Interviewer: What chemical problem does this site pose?

Designer: The target, a nucleotidyltransferase domain-containing protein from Azospirillum, presents an acidic helix beside a loop bearing proline and aromatic rings. An antibody must accommodate both exposed charge and greasy surface. All structures and binding outcomes here come from computation, not measurement.

Interviewer: The target sequence is: MMNEVRLRALDTVKRTVFDRLAGHPARVYLFGSRARGDAGQRSGIDVAIEPPEPRQPGLIALIDEDLEESTVPYFVDVVDLSTAGSKLRDAVKRESVEWHPPKAPEDPRPVSRA

The starting antibody Fv, numbered sequentially along each chain, is: VH: QVQLQESGPGLVKPSETLSLTCTVSGFSISESLWHWVRQAPGKGLEWLGVIFGEEFTFYNTPFTSRLTISVDTSKNQFSLKLSSVTAADTAVYYCARGSRTRPEHWGQGTLVTVSS VL: EIVLTQSPDFQSVTPKEKVTITCRASQSISKSLHWYQQKPDQSPKLLIKHASKLVSGIPSRFSGSGSGTDFTLTINSLEAEDAATYYCQQGYTEDLTFGQGTKLEIK

Predicted structure:
């Protein structure tokens, strides 16, 4: 079902981003059309990151690489808020949804038989 | 080890529809993104589009009115249809597996000539 | 549309020399630039992804660098088998685009 694929893609993006950020006090936001609720079927996914201090060179690029190695079918645009202009920062403040780290995936266990 | 093989008619008449199939072996077609790229003789590479699953297609903007990419999961194949062809559509057509942002594993390519 | 312009279009080279090919983007594409090799009558082969990441199985004489608008592919000691056309490709925008290619021939 199309809605289930979209929700799985968003979950994959969230997990990919937070896996790279594990142990760092960064803040992550979904913004753009998917945060507003007006995304079309082919709309990309816009993610803004306020990276941790002190700044880690290349961290955003590694997140881009992790996302590109995934099977997410949507284009994902990752924006570094620490270098963003005021127009973009204001847009994120108006229309974003803050993401929080997902809980760990369930342990795959054999299915109990009746 | 994924393998991709393009197939289809090598000659298509102007104004007709170019139709190609890419047969995938060694990998399930539903689990990756699949590209079409072409190369006119003596020219560079031109990305046409990508498909994920049966319904998620993304076409290069100039081709959106003429291009259809589709998947047949039961045959582990994906296909290209390009309508209203002209001599400018003569090219080697490649299928490829990759990410949304780059083709990685390419088929051998097949030449399609558009001629009267 | 992002235009990628490669330099040079053609280069005749001597084995064991260092070769440099450039790719310039019409706007910043961060590190979303990839390099391919295409030998005569063959399909393209990915060499370098994300500007500088060497693909597994590619000889270490190939390297890439750059970010933003200016990118470089380097072959540090050219082998005869490296005679090919090289393409850069951007994945920063939804429509993927390639550079026009750089053909290397052996003297």
């Amino acid at each position: 079902m199309m809605n289930e694929v979209r929700l799985r893609a968003l979950d994959t993006v969230k997990r990919t981003v937070f896996d790279r950020l594990a142990g760092h006090p960064a803040r992550v936001y979904l913004f753009g059309s998917r945060a507003r609720g007006d995304a079309g079927q082919r709309s990309g996914i816009d993610v803004a990151i306020e990276p941790p201090e002190p700044r880690q060179p290349g961290l955003i690029a590694l997140i881009d690489e992790d996302l590109e190695e995934s099977t997410v079918p949507y284009f994902v645009d990752v924006v570094d808020l620490s270098t963003a202009g005021s127009k973009l920062r204001d847009a994120v403040k108006r229309e974003s949804v803050e993401w929080h780290p997902p809980k760990a995936p369930e342990d795959p266990r054999p299915v109990s038989r009746a | 080890q994924v393998q991709l093989q393009e197939s289809g008619p090598g000659l298509v008449k102007p104004s007709e529809t170019l139709s190609l199939t890419c047969t995938v072996s060694g990998f399930s077609i539903s689990e990756s993104l699949w590209h079409w790229v072409r190369q006119a003789p003596g020219k560079g590479l031109e990305w046409l589009g990508v498909i994920f699953g049966e319904e998620f297609t993304f076409y290069n903007t100039p081709f959106t009115s003429r291009l259809t990419i589709s998947v047949d999961t039961s045959k582990n194949q994906f296909s290209l249809k390009l309508s209203s062809v002209t001599a400018a559509d003569t090219a080697v057509y490649y299928c490829a597996r990759g990410s949304r942002t780059r083709p990685e594993h390419w088929g051998q390519g097949t030449l399609v000539t558009v001629s009267s | 549309e992002i235009v990628l312009t490669q330099s040079p279009d053609f280069q005749s080279v001597t084995p064991k020399e260092k070769v440099t090919i450039t790719c310039r983007a019409s706007q910043s594409i961060s590190k979303s630039l990839h390099w391919y090799q295409q030998k005569p009558d063959q399909s393209p082969k990915l060499l370098i992804k994300h500007a500088s990441k060497l693909v597994s199985g590619i000889p270490s004489r190939f390297s890439g660098s750059g970010s933003g608008t200016d990118f470089t592919l380097t072959i540090n000691s050219l082998e005869a088998e490296d005679a090919a056309t090289y393409y850069c490709q951007q994945g920063y925008t939804e429509d993927l685009t390639f550079g026009q290619g750089t053909k290397l021939e052996i003297k």

Light-chain E94 rests against target F75. What does E94S do?

Designer: It ranks about the same. Serine only grazes F75, and light-chain S32 loses its hydrogen bond to target E68. The start remains the running best.

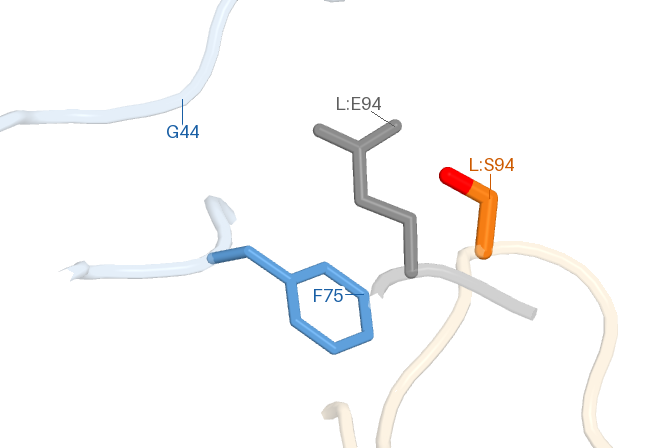
Light-chain E94S near target G44 and F75, with the old side chain gray, the new orange and the target blue. Here and below, any dashes link polar atoms that lie close in one sampled model; the text counts only contacts that most of the models share.

Interviewer: And heavy-chain F58T with light-chain Y92R? The phenylalanine lies against target R42; the tyrosine skims target F75.

Designer: The ranking holds level. Arginine forms a salt bridge with target D64, but heavy-chain positions 57 and 58 release R42, so gains and losses may cancel.

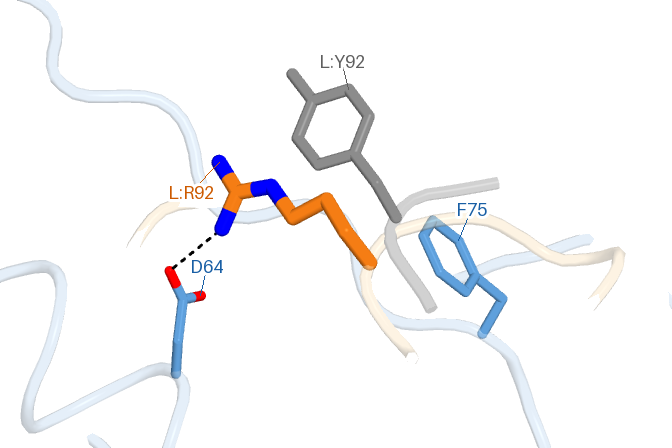
Light-chain Y92R beside target D64 and F75.

Interviewer: Heavy-chain R100 contacts target P73 and F75, while light-chain T93 brushes F75. What about R100Q with T93W?

Designer: That mutant ranks worse. Glutamine keeps P73 and hydrogen-bonds to target L67's backbone, but leaves F75, which tryptophan hardly reaches. Reduced packing there may contribute.

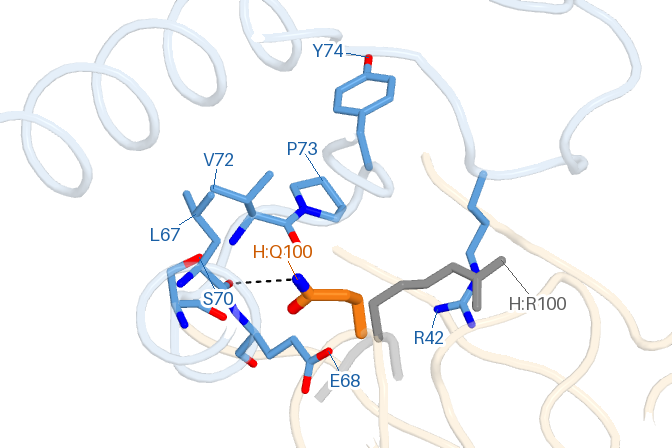
Heavy-chain R100Q with target L67 and P73.

Interviewer: How about heavy-chain F52T and E55Y, where the originals touch target P73 and M2, respectively?

Designer: Together they rank worse. Threonine retains P73, but tyrosine finds no stable partner. Losing either the phenyl ring or the glutamate's contact could be responsible.

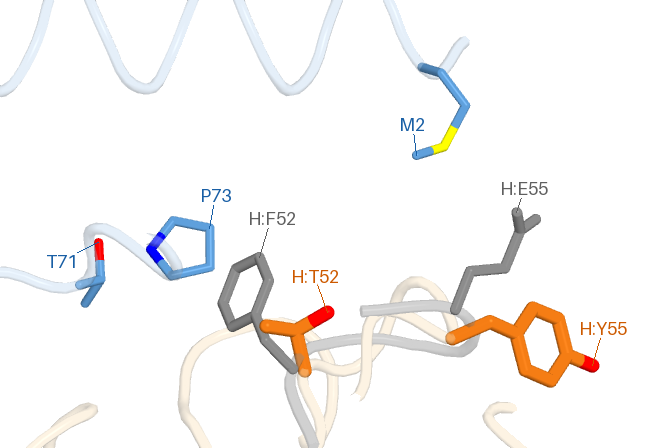
Heavy-chain F52T and E55Y near target M2, T71 and P73.

Interviewer: Heavy-chain Y59 grazes target R42, and light-chain E94 meets target F75. What of Y59H with E94Y?

Designer: There is little difference. The new tyrosine lies against target Y74 and F75 and hydrogen-bonds to the R42 and F75 backbones. Histidine has no lasting contact, and losses elsewhere may offset the gains.

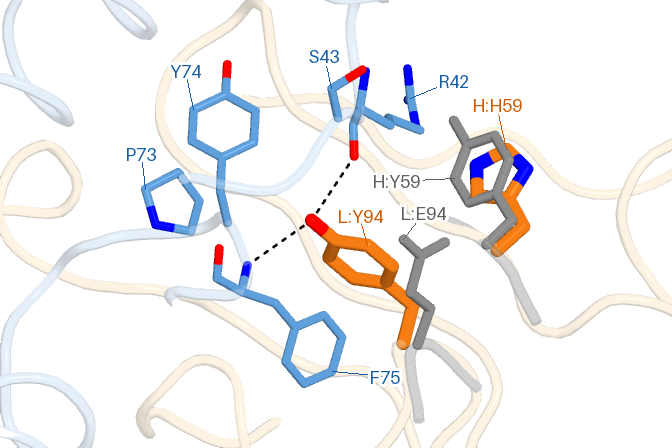
Light-chain E94Y and heavy-chain Y59H near target R42, Y74 and F75, with the old binder overlaid on the new pose.

Interviewer: Take heavy-chain T101R with light-chain Y92N. Threonine touches target E68 and F75; tyrosine skims F75.

Designer: This ranks better and becomes the running best. Arginine keeps both contacts and adds a salt bridge to E68, while asparagine stays peripheral. Charge pairing may help, though neither replacement is tested alone.

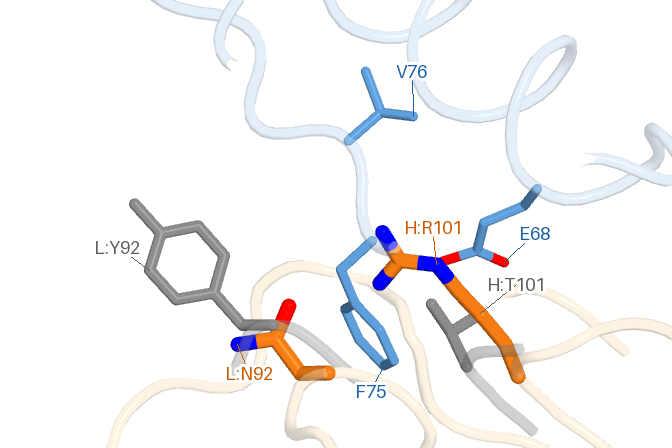
Heavy-chain T101R and light-chain Y92N beside target E68 and F75.

Interviewer: Heavy-chain F52 now contacts target V5, R8 and P73, and heavy-chain R102 pairs with target E69. What follows from F52H with R102Y?

Designer: A worse ranking. Histidine keeps P73 and hydrogen-bonds to target T71's backbone, but loses V5 and R8. Tyrosine cannot replace the salt bridge. Either loss could matter.

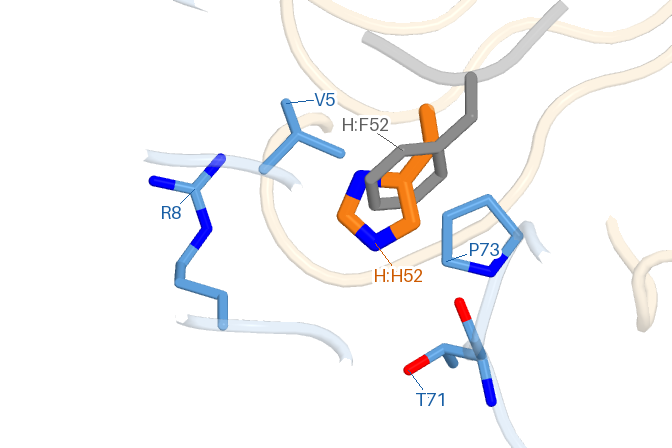
Heavy-chain F52H among target V5, R8, T71 and P73.

Interviewer: And heavy-chain L33Y with R100S? Leucine sits against target T71 and P73, arginine against P73 and F75.

Designer: It ranks far worse. No reliable bound arrangement emerges, so contacts cannot explain the drop or divide the blame.

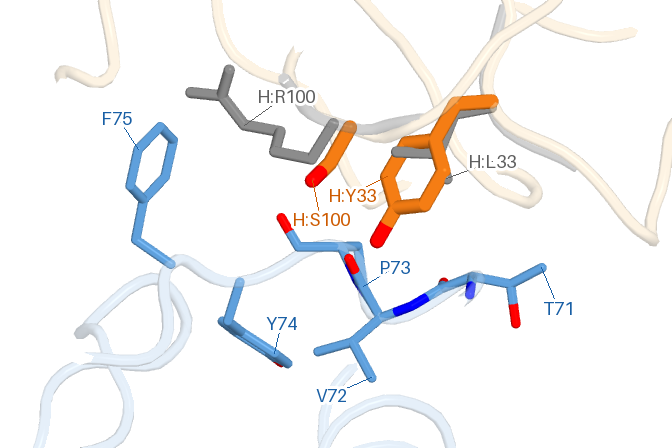
Heavy-chain L33Y and R100S overlaid on the earlier pose, near target T71, P73 and F75.

Interviewer: What about heavy-chain R100Y alone, at that same contact with target P73 and F75?

Designer: Far worse, although tyrosine keeps both and adds target Y74. Packing doesn't explain it; perhaps arginine's charge or flexible shape suits this loop beside the acidic helix.

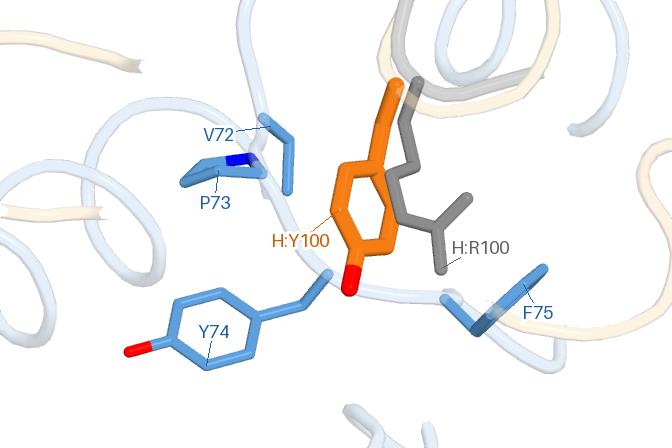
Heavy-chain R100Y against target P73, Y74 and F75.

Interviewer: Heavy-chain E31 scarcely reaches target T71. How does E31N fare?

Designer: It roughly ties. Asparagine hydrogen-bonds to target R8, possibly just trading away bonds to water.

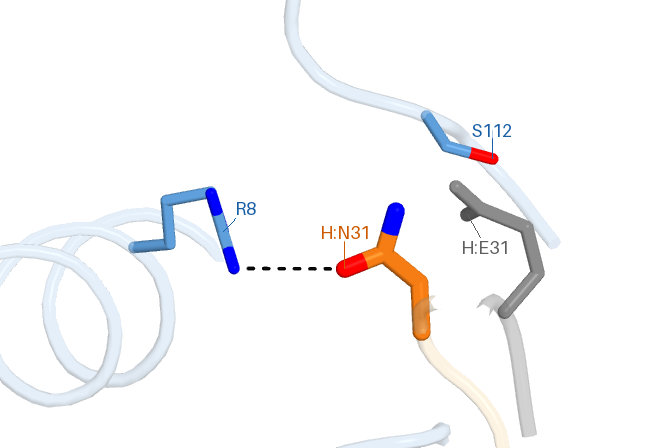
Heavy-chain E31N with target R8 and S112.

Interviewer: Light-chain S32 hydrogen-bonds to target E68. What does S32K do?

Designer: It ranks better and is carried forward. Lysine forms salt bridges with target D64 and E68, and light-chain H34 gains a hydrogen bond to E68, while heavy-chain R101 loses its bridge there. A long, positive side chain probably suits this acidic patch.

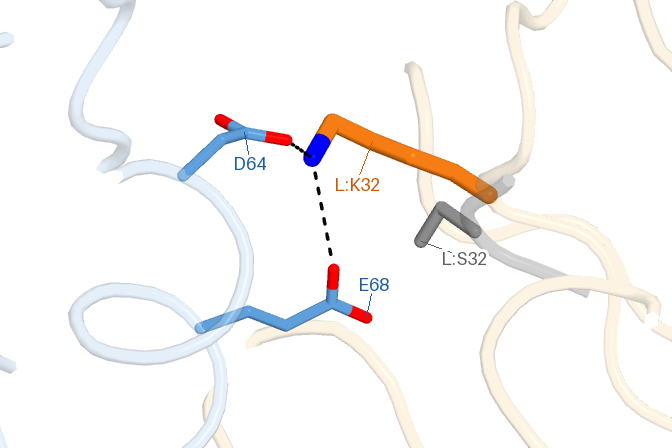
Light-chain S32K beside target D64 and E68.

Interviewer: Consider heavy-chain L33E with F52P. Leucine contacts target T71 and P73; phenylalanine contacts target V5 and P73.

Designer: The pair ranks far worse, with no dependable placement on the target. Burying a charge or distorting the binder's loop with proline are possible causes.

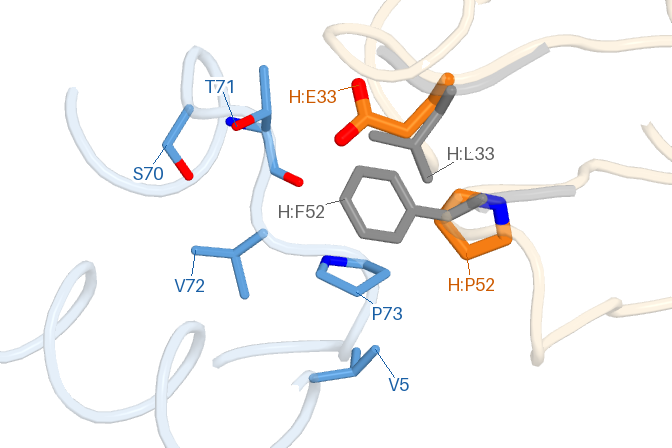
Heavy-chain L33E and F52P overlaid on the earlier pose, near target V5, T71 and P73.

Interviewer: Heavy-chain S99 brushes target E68 and S70. Heavy-chain R101 now touches target E68 and F75, hydrogen-bonds to V76's backbone and pairs with D77. What about S99T with R101T?

Designer: That ranks better, giving a new running best. T99 settles against target E69, T101 keeps F75, and light-chain K32 gains packing against E68, although several polar contacts disappear. Threonine's extra methyl may improve the fit at 99, and K32 may have made the arginine dispensable, but the effects aren't separated.

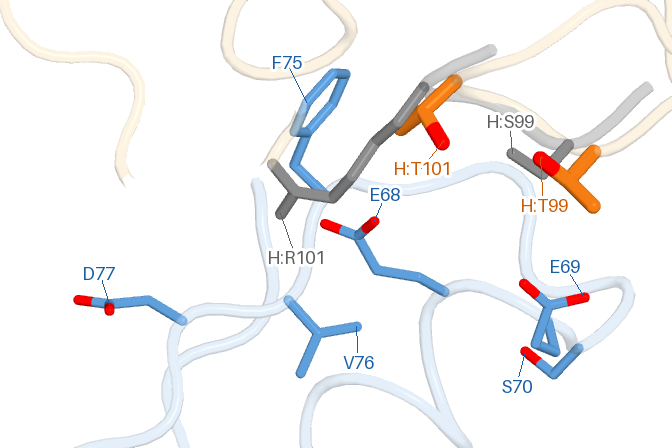
Heavy-chain S99T and R101T near target E68, E69, F75 and D77.

Interviewer: And light-chain G91L with E94W? Glycine hardly meets target F75, while glutamate rests on it.

Designer: This mutant ranks far worse. Leucine reaches target E68, and tryptophan contacts target F75 and R42, hydrogen-bonding to the latter's backbone. Light-chain K32 loses its packing against E68, suggesting crowding.

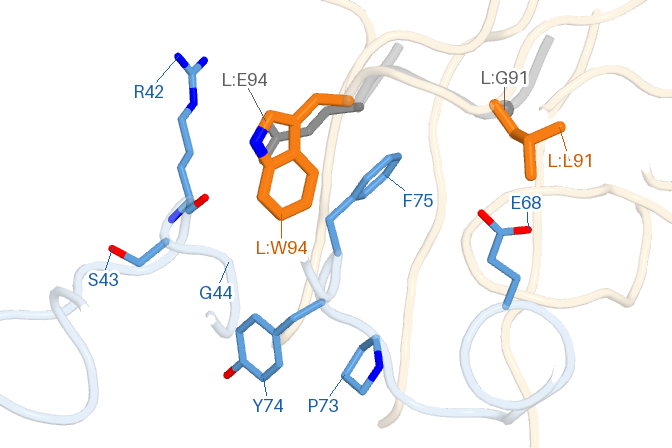
Light-chain G91L and E94W among target R42, E68 and F75.

Interviewer: Light-chain N92 and T93 both skim target F75. What happens with N92Y and T93I?

Designer: The rank scarcely moves. Both remain marginal contacts, which may explain the tolerance, although heavy-chain F58 releases target R42.

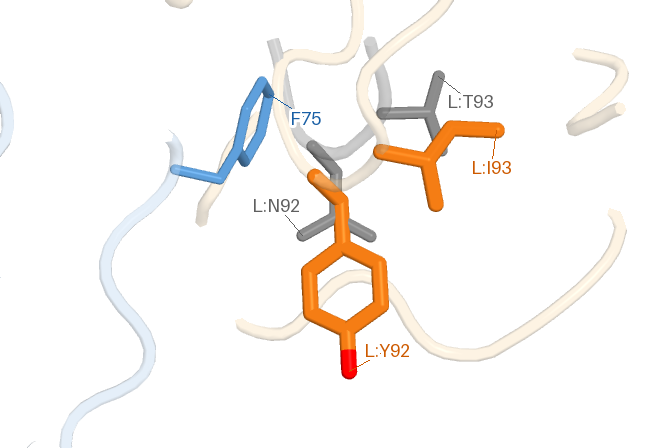
Light-chain N92Y and T93I beside target F75.

Interviewer: How about heavy-chain F52Y, where the ring meets target V5, R8 and P73?

Designer: About even, so phenylalanine stays. Tyrosine keeps V5 and P73 and hydrogen-bonds to R8, apparently a fair exchange for packing there.

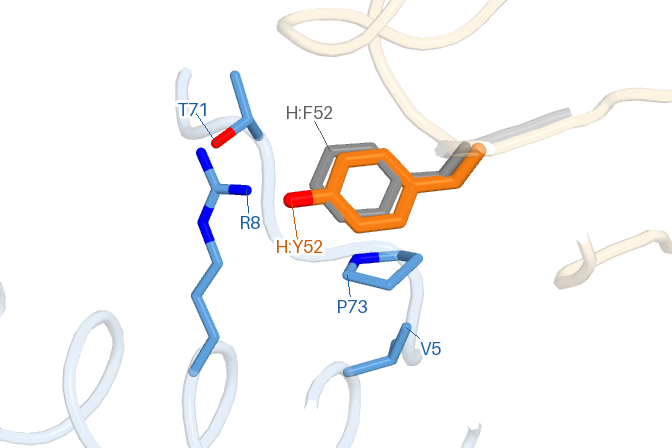
Heavy-chain F52Y with target V5, R8 and P73.

Interviewer: And heavy-chain R100I with light-chain H50K? Arginine contacts target P73 and F75; histidine touches target E65 and E68 and hydrogen-bonds to E69.

Designer: They rank far worse. Isoleucine covers target P73 through F75, and lysine pairs with E65, but light-chain K32 loses its packing and salt bridge with E68. Removing the arginine or setting two lysines in competition could be costly.

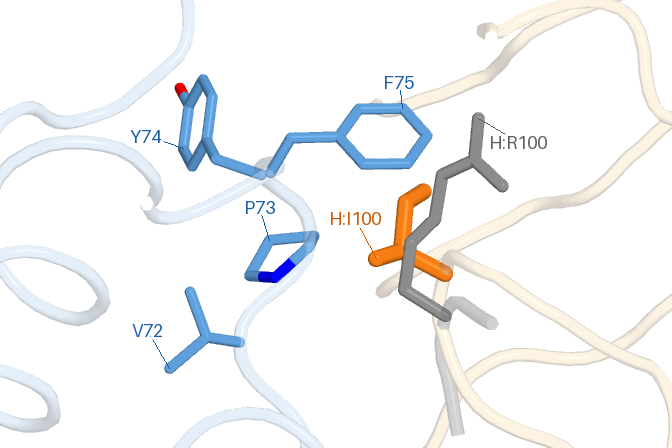
Heavy-chain R100I against target P73, Y74 and F75.

Interviewer: Which design leads overall?

Designer: The one carrying heavy-chain S99T and light-chain S32K and Y92N, with heavy-chain T101 restored. It ranks far better than the start, and its interface is confidently predicted.

Its sequence is: VH: QVQLQESGPGLVKPSETLSLTCTVSGFSISESLWHWVRQAPGKGLEWLGVIFGEEFTFYNTPFTSRLTISVDTSKNQFSLKLSSVTAADTAVYYCARGTRTRPEHWGQGTLVTVSS VL: EIVLTQSPDFQSVTPKEKVTITCRASQSISKKLHWYQQKPDQSPKLLIKHASKLVSGIPSRFSGSGSGTDFTLTINSLEAEDAATYYCQQGNTEDLTFGQGTKLEIK

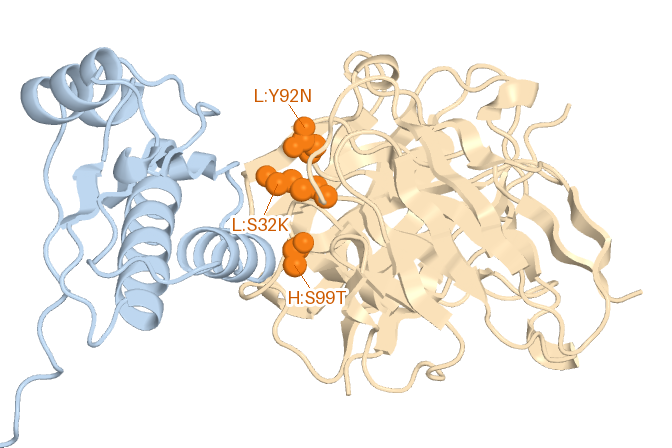
The final complex, with the target pale blue, the binder pale orange and side chains differing from the start as orange spheres.

Interviewer: What does this target want from a binder?

Designer: The predictions favor positive side chains facing the acidic helix: light-chain K32 at target E68, and light-chain K49 and heavy-chain R102 at target E69. Light-chain H50 and the compact heavy-chain T99 pack alongside.

Around target P73 and F75, they favor heavy-chain leucine at 33, phenylalanine or tyrosine at 52, and arginine at 100. Every mutant lacking that arginine ranks worse or far worse, though only R100Y isolates it. Light-chain 92 and 93 appear more forgiving.

On the evidence of paired replacements, avoid disturbing heavy-chain L33 and its neighbors on the target loop, or enlarging light-chain 91 and 94 together. Extra contacts alone do not ensure stronger predicted binding.